Side-chain substitutions in a minibinder against a Bacteroidales ASCH domain-containing protein

The binder covers a patch of β-strands and adjoining loops on an ASCH domain-containing protein from Bacteroidales, a surface that mixes hydrophobic and acidic side chains. The binder is a helical protein of 65 residues. All structures and binding outcomes described here are computed, and none has been measured.

Target sequence: MEKLVTIIDQLPLASRPYTAQDGTQKVFNSRGFILSDGIDEFYAEMTGDMAVAAGEYDTGVWHKVQGYMRQRSFQDKNGVTRYENQIFITKLI

Starting binder sequence: SVLPERMSQFSQGGLDYLRANREAILAEKRAKGKQMGLSEEVIQRILRQFDRFLEQLRAYLEANS

This is the structural model for those sequences.
């Protein structure tokens, strides 16, 4: 998907270590963004090398975001399955 | 200039509705931002972006009337 957005907030880089299947230590990097389509706010994430390389984006102008949605699920404390939609950024110009 | 997709979804009547309900909409956005734990600075960016959108929409509709 592709949208014009403004950037409301650019969150700090989050880094999480993990062990790959071959025993190699790796890091999962992510960076959150609060975006606006003009009226409504929504959350999206950069991951990997793009998240590490991201500089500070201008909050005063429109940007073009490309990305995809993915649903995740989890069970709450009462055993009820909950769903949420995640948005992942593949390009932010 | 740039035309956000959301802007093409509104007529003059849509703009009139947003203006008439502006205070309620801003109050709802502030309450949601506080519930989410957002800082006052971030909440103010949200409120300013809404007002900026209204002005951009007004100008777009006037230019295309």
């Amino acid at each position: 998907m592709e949208k014009l957005v403004t950037i409301i907030d650019q969150l700090p880089l989050a880094s999480r270590p993990y062990t790959a299947q071959d025993g190699t230590q790796k890091v999962f990097n992510s960076r959150g963004f609060i975006l606006s389509d003009g009226i409504d706010e929504f959350y999206a994430e950069m991951t990997g090398d793009m998240a590490v390389a991201a500089g500070e984006y201008d909050t005063g102008v429109w940007h073009k975001v490309q990305g995809y949605m993915r649903q995740r699920s989890f069970q709450d404390k009462n055993g009820v399955t909950r769903y949420e939609n995640q948005i992942f950024i593949t390009k932010l110009i | 200039s740039v035309l956000p997709e959301r802007m093409s979804q509104f007529s003059q009547g849509g703009l009139d509705y947003l203006r008439a309900n502006r205070e309620a909409i801003l109050a709802e956005k502030r309450a949601k931002g506080k519930q989410m734990g957002l800082s006052e600075e971030v909440i103010q960016r949200i409120l300013r972006q809404f007002d900026r959108f209204l002005e951009q929409l007004r100008a777009y509709l006037e230019a295309n009337s």

Each trial is compared with the parent sequence, the best design up to that point. Substitutions always refer to the binder and are carried forward only where stated.

Were the binder to take on Leu38→Gln, the predicted result would be a large loss of binding. Leu38, in the loop between helices 2 and 3, rests against target Ile34, whereas the variant cannot be placed reliably on the target. A polar amide is probably a poor partner for this hydrophobic side chain.

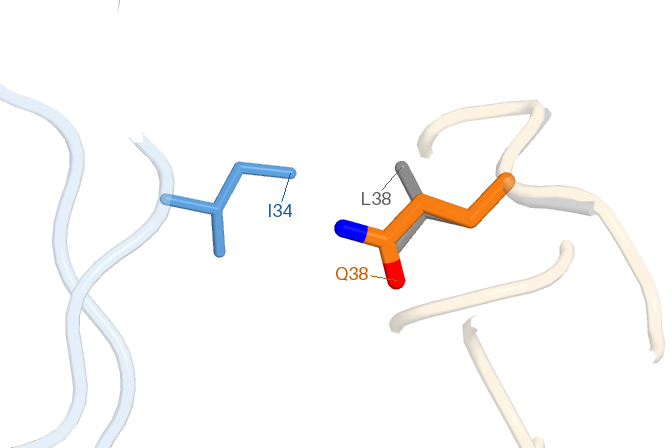
Leu38→Gln laid onto the parent pose beside target Ile34, with the old side chain in gray, the new one in orange and the target in blue. Only one of the repeated predictions is pictured each time, with dashes for its possible hydrogen bonds; a bond that most other predictions lack is treated as absent in the text.

Introduced into helix 2, Gly33→Ala is a neutral change for predicted binding. Neither residue makes lasting contact with the target, so the added methyl group appears to have nothing to act on.

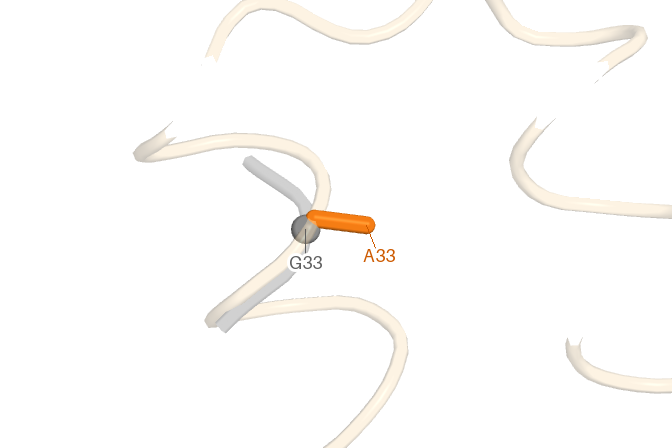
Gly33→Ala, with no target residue close enough to be drawn.

The Arg52→Glu variant is predicted to bind the target much worse. Arg52, in helix 3, only grazes target Thr59 and Gly60, yet glutamate leaves the binder without a well-defined position. Such light contacts do not explain the size of the loss, although reversing the charge may be unfavorable against a site with several acidic residues.

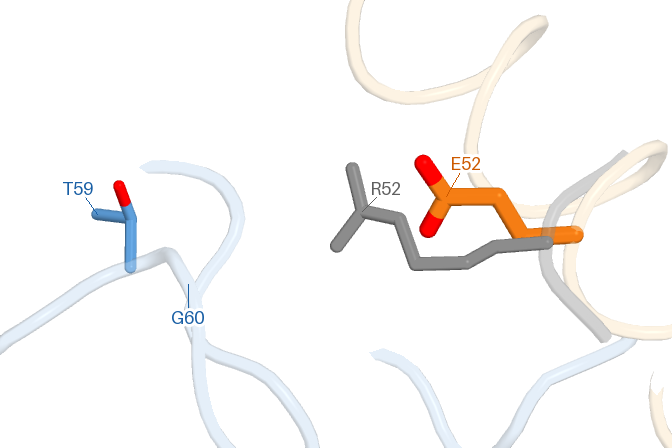
Arg52→Glu beside target Thr59 and Gly60.

Together, Glu5→Leu and Phe10→Tyr are expected to weaken the complex. In helix 1, Glu5 lies against target Lys3 and hydrogen-bonds to the backbone of target Leu4, while leucine offers only nonpolar contact with Leu4. In the following binder loop, Tyr10 meets target Ile39 more fully than phenylalanine does. The lost hydrogen bond may outweigh the added packing, but the two substitutions are not tested separately.

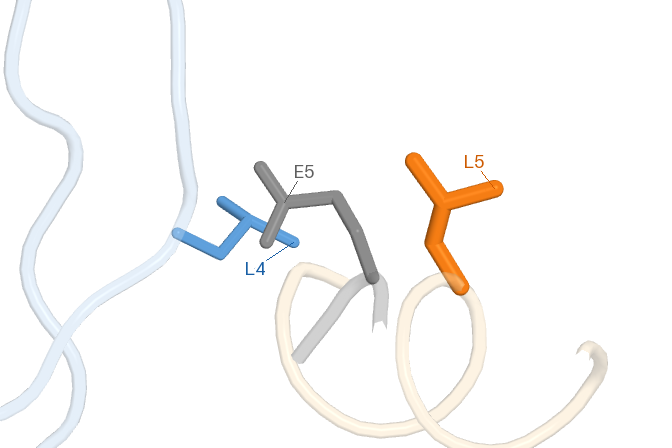
Glu5→Leu beside target Leu4, with the parent binder laid onto the new pose.

Were helix 3 to take on Phe50→His and Phe53→Asn, modelled binding would fall sharply. Both phenylalanines press against target Ile39, and Phe53 also meets target Gly38. His50 holds no lasting contact, while Asn53 stays against Gly38 and hydrogen-bonds to its backbone. Elsewhere, binder Met7 gains contact with target Trp62, and binder Gln49 loses its hydrogen bond to target Thr6. The new contacts apparently cannot replace the aromatic cover over Ile39.

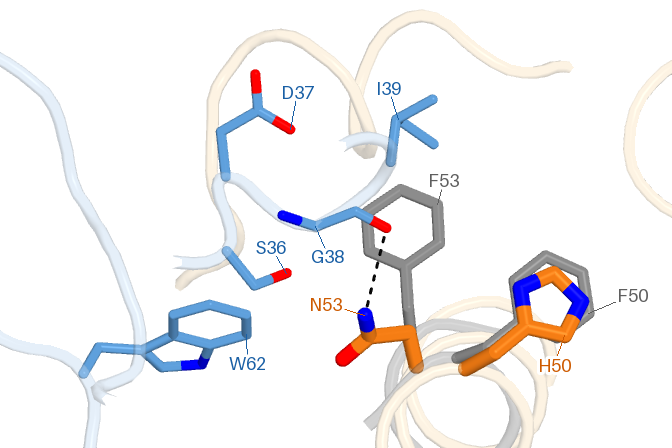
Phe50→His and Phe53→Asn near target Ser36, Asp37, Gly38, Ile39 and Trp62.

Introduced together, Leu3→Phe and Lys29→Arg are a major setback for predicted binding. Leu3, in helix 1, only brushes target Leu4, but Lys29, in helix 2, hydrogen-bonds to the backbone of target Ile39 and forms a salt bridge with target Glu41. The variant has no dependable bound arrangement. Arginine preserves the charge, so the size or shape of either new side chain is a likelier cause.

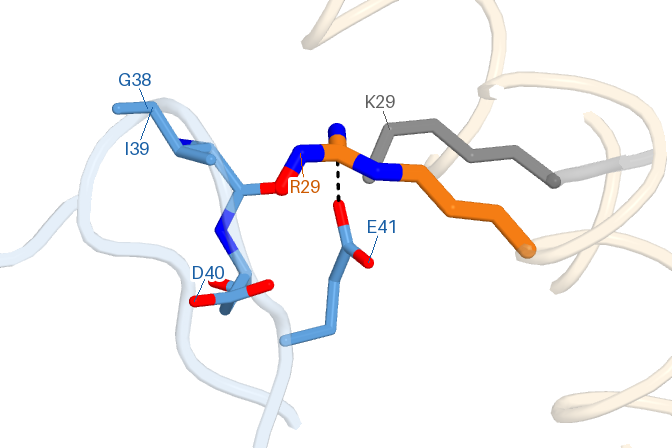
Lys29→Arg beside target Gly38, Ile39, Asp40 and Glu41.

The variant with Leu3→Val and Phe50→Gly binds the target worse in the model. Val3 remains at the fringe of target Leu4, while Gly50 gives up the contact with target Ile39 and only skims target Gly38. Binder Leu38 also loses its contact with target Ile34. Removal of the ring is a plausible cause, consistent with the trial containing His50, though neither trial isolates position 50.

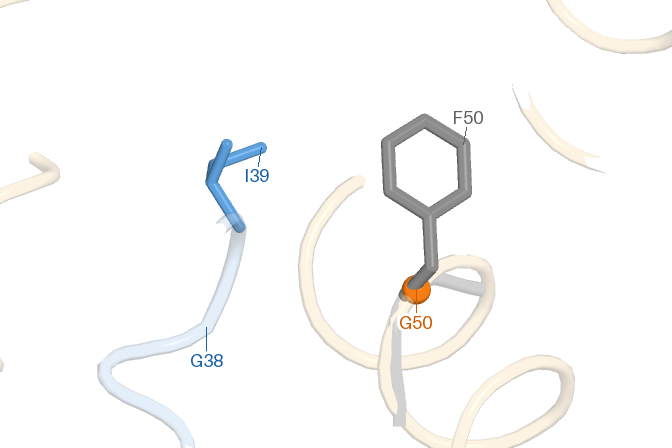
Phe50→Gly beside target Gly38 and Ile39.

Ala63→Glu is expected to leave the complex essentially unchanged. This position near the end of helix 3 does not engage the target with either side chain, and the new charge probably faces solvent.

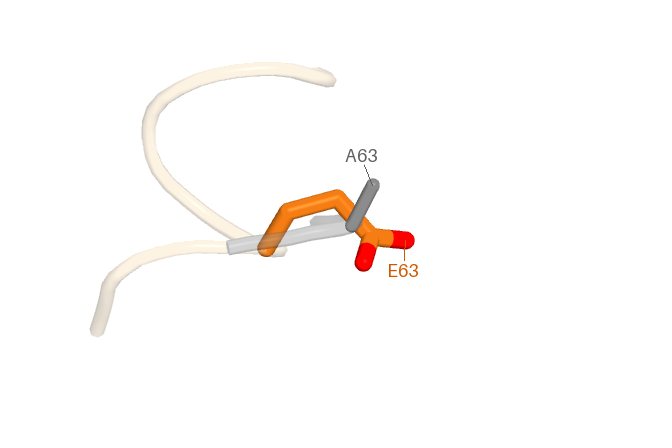
Ala63→Glu, with no target residue near enough to show.

Were the binder to take on Leu47→Glu, predicted binding would stay about the same. Its helix 3 neighbor Ile46 touches target Ile8 and Glu41, but neither residue at position 47 maintains a contact. This may explain why so large a chemical change is tolerated.

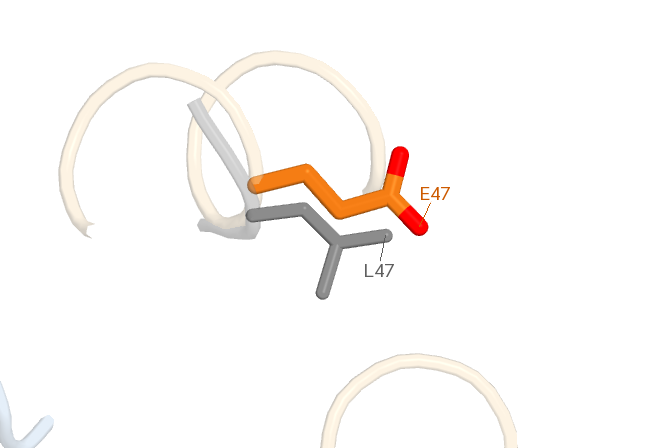
Leu47→Glu, with no target residue within drawing range.

Introduced into helix 3, Val42→His is a severe setback for computed binding. Valine sits against target Asp9, and with histidine the model finds no convincing placement for the binder. The imidazole ring may be too large for the space.

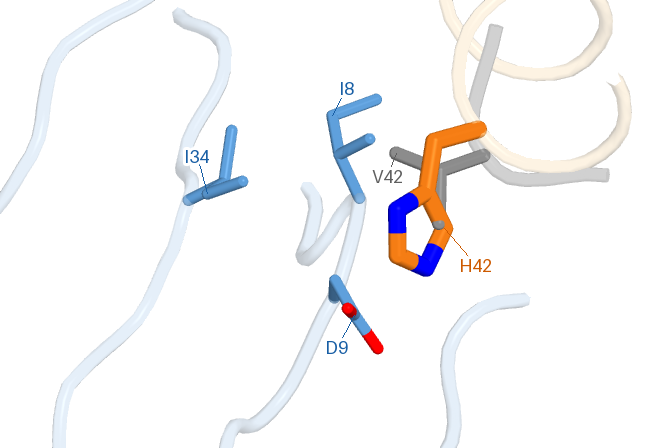
Val42→His near target Ile8, Asp9 and Ile34.

The Val42→Lys variant is also predicted to bind much worse. Lysine could in principle pair with target Asp9, which valine touches, but no reliable complex emerges. Taken with the histidine result, this suggests that a compact, nonpolar side chain matters more here than a complementary charge.

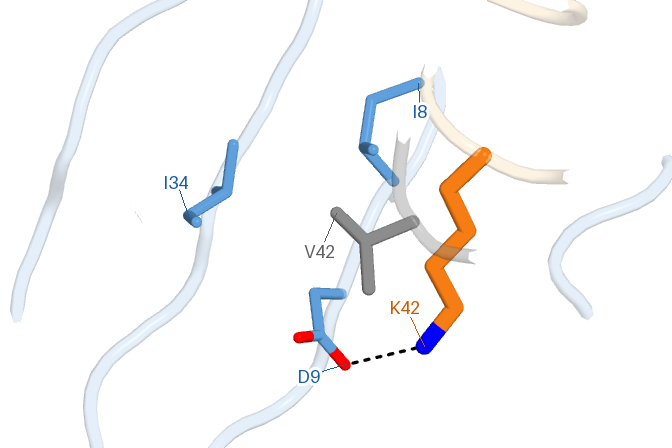
Val42→Lys near target Ile8, Asp9 and Ile34.

Arg52→Lys is expected to leave the strength of the complex about the same. The light contact of arginine with target Thr59 and Gly60 gives way to a hydrogen bond from lysine to the Gly60 backbone. In contrast to glutamate, either long, positively charged side chain seems to suit this position.

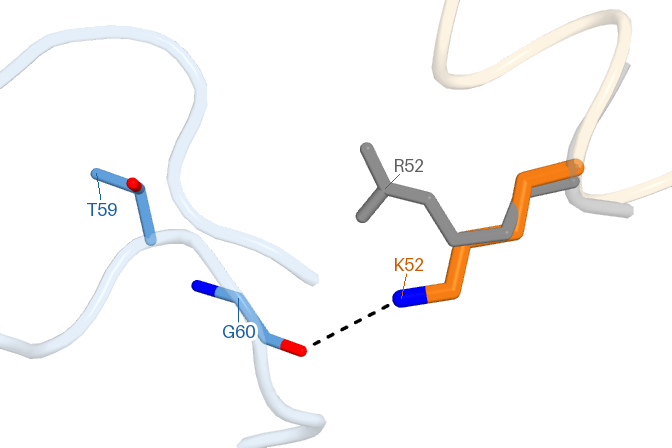
Arg52→Lys beside target Thr59 and Gly60.

Were the binder to take on Arg6→Gln and Arg45→Met, the result would be a large loss of predicted binding. Arg6, in helix 1, lies against target Asp37 and Ile39 and forms salt bridges with target Asp37 and Asp40. Arg45, in helix 3, contacts target Ile8, hydrogen-bonds to its backbone and pairs with target Asp9. The variant cannot be positioned with confidence, probably because neutral side chains cannot make these salt bridges. The share of each substitution is unknown.

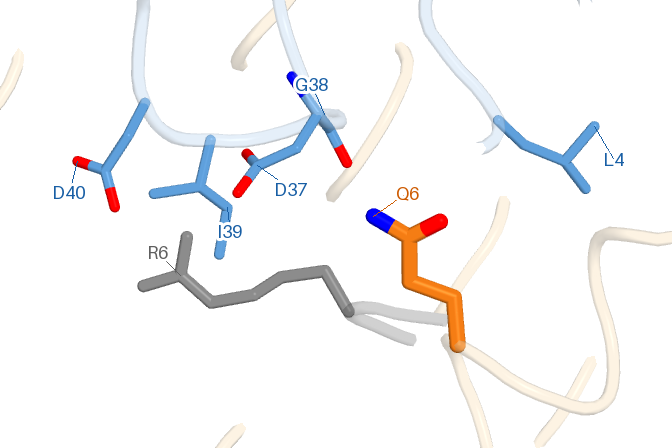
Arg6→Gln laid onto the parent pose, near target Leu4, Asp37, Gly38, Ile39 and Asp40.

Introduced together into helix 3, Arg45→Lys and Gln49→Phe are an improvement for predicted binding. Lys45 keeps the contact with target Ile8 and the salt bridge with target Asp9, but not the backbone hydrogen bond. Gln49 hydrogen-bonds to target Thr6 and touches target Gly38, whereas Phe49 spreads across target Thr6, Ile8, Ser36 and Trp62. Binder Phe53 now also reaches Trp62, binder Gln56 hydrogen-bonds to it, and binder Lys29 settles against target Glu41. An aromatic ring covering this largely nonpolar patch plausibly explains the gain, although neither substitution is tested alone. Both enter the parent sequence.

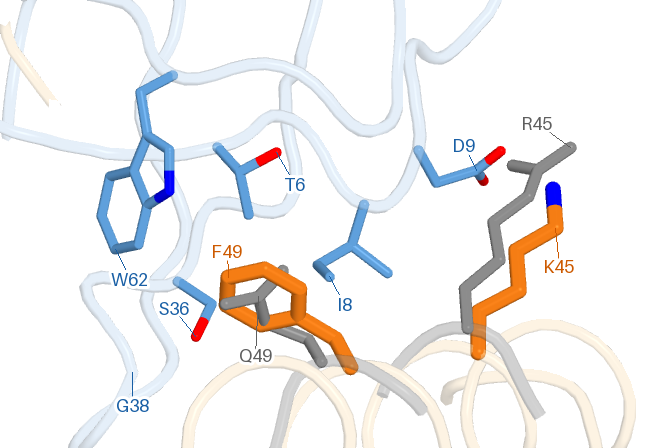
Arg45→Lys and Gln49→Phe near target Thr6, Ile8, Asp9, Ser36, Gly38 and Trp62.

The Gln9→Thr variant is predicted to bind better than this new parent sequence. Neither residue at this helix 1 position makes a persistent target contact, so the contacts do not explain the gain. Thr9 is carried forward.

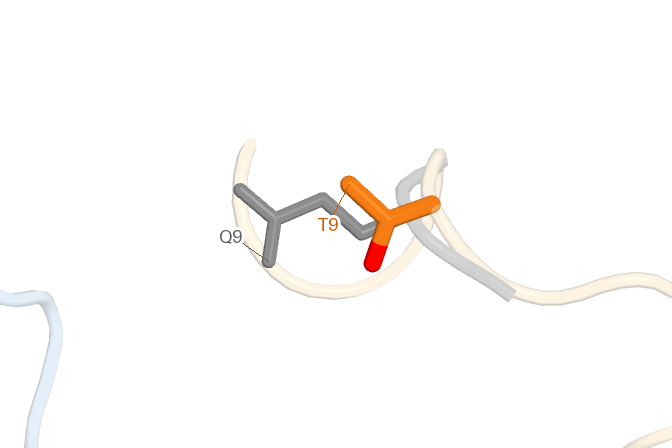
Gln9→Thr, with no target residue close enough to be drawn.

Arg52→Gly is expected to weaken the complex greatly. Arginine again makes only marginal contact with target Thr59 and Gly60, and the glycine variant has no well-defined bound position. Glycine may destabilize helix 3, but the inference that fits glutamate, lysine and glycine alike is a need for a long, positively charged side chain.

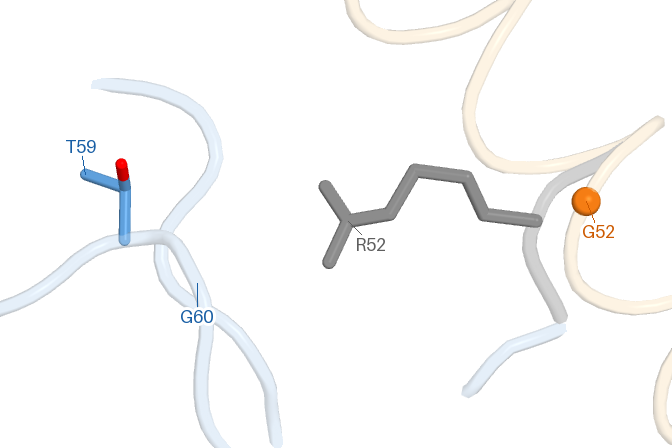
Arg52→Gly beside target Thr59 and Gly60.

Were the binder to take on Val2→Ile, the result would be an improvement in modelled binding. At the start of helix 1, valine contacts target Leu4 and Trp62. Isoleucine retains both and also reaches target His63, suggesting that one extra carbon fills the site more completely. Ile2 joins the parent sequence.

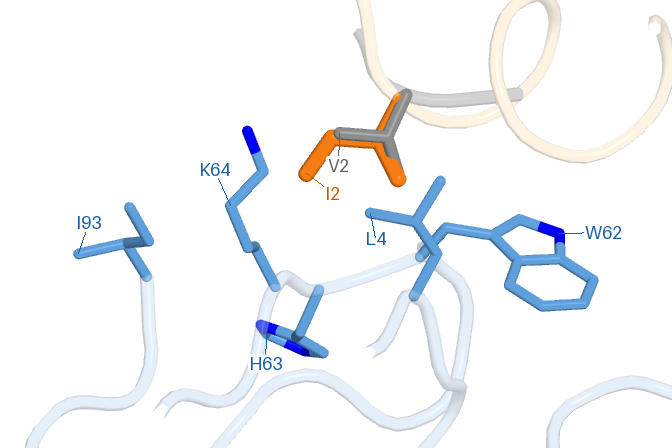
Val2→Ile among target Leu4, Trp62, His63, Lys64 and Ile93.

Introduced together, Ile2→Val and Lys32→Arg are a setback for predicted binding. Valine gives up the contact with target His63. In helix 2, Lys32 hydrogen-bonds to the backbone of target Glu41, which arginine only grazes, and binder Met36 loses contact with target Phe42. The preceding trial suggests that the return to valine accounts for at least part of the loss, leaving the effect of Arg32 uncertain.

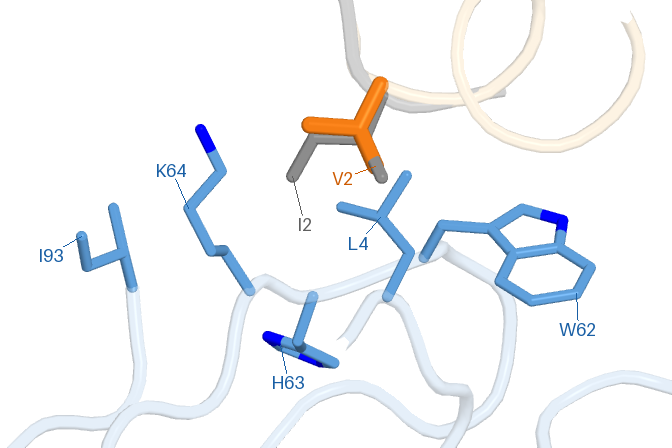
Ile2→Val among target Leu4, Trp62, His63, Lys64 and Ile93.

The best design overall carries Val2→Ile, Gln9→Thr, Arg45→Lys and Gln49→Phe. It is predicted to bind far better than the starting design, and its interface is modelled with confidence.

Final binder sequence: SILPERMSTFSQGGLDYLRANREAILAEKRAKGKQMGLSEEVIQKILRFFDRFLEQLRAYLEANS

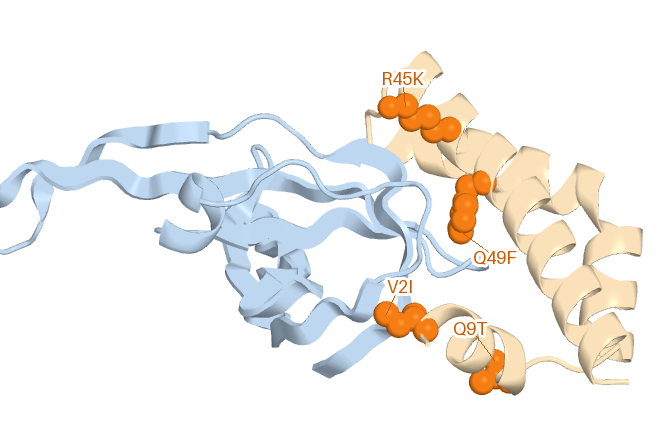
The whole final complex, with the target in pale blue, the binder in pale orange and the side chains that differ from the start as orange spheres.

Against this target, the predictions favor a hydrophobic contact surface supported by positive charges. Binder Phe49 covers target Thr6, Ile8, Ser36 and Trp62, and binder Ile2 fits against target Leu4, Trp62 and His63. The favored designs also keep phenylalanines at binder positions 50 and 53 near target Ile39, leucine at 38 against target Ile34, and a compact valine at 42. Binder Arg6, Lys29 and Lys45 pair with target Asp37, Glu41 and Asp9, respectively, and binder position 52 accepts arginine or lysine. Support for the phenylalanines and the salt bridges comes only from paired substitutions. Threonine is favored over glutamine at binder position 9 without an evident contact, while positions 33, 47 and 63 tolerate the substitutions tried. The predictions disfavor a polar residue at binder position 38, a larger polar or charged one at 42, an acidic residue or glycine at 52, and combinations that strip away the aromatic rings near target Ile39 or the positive charges facing the target's aspartates.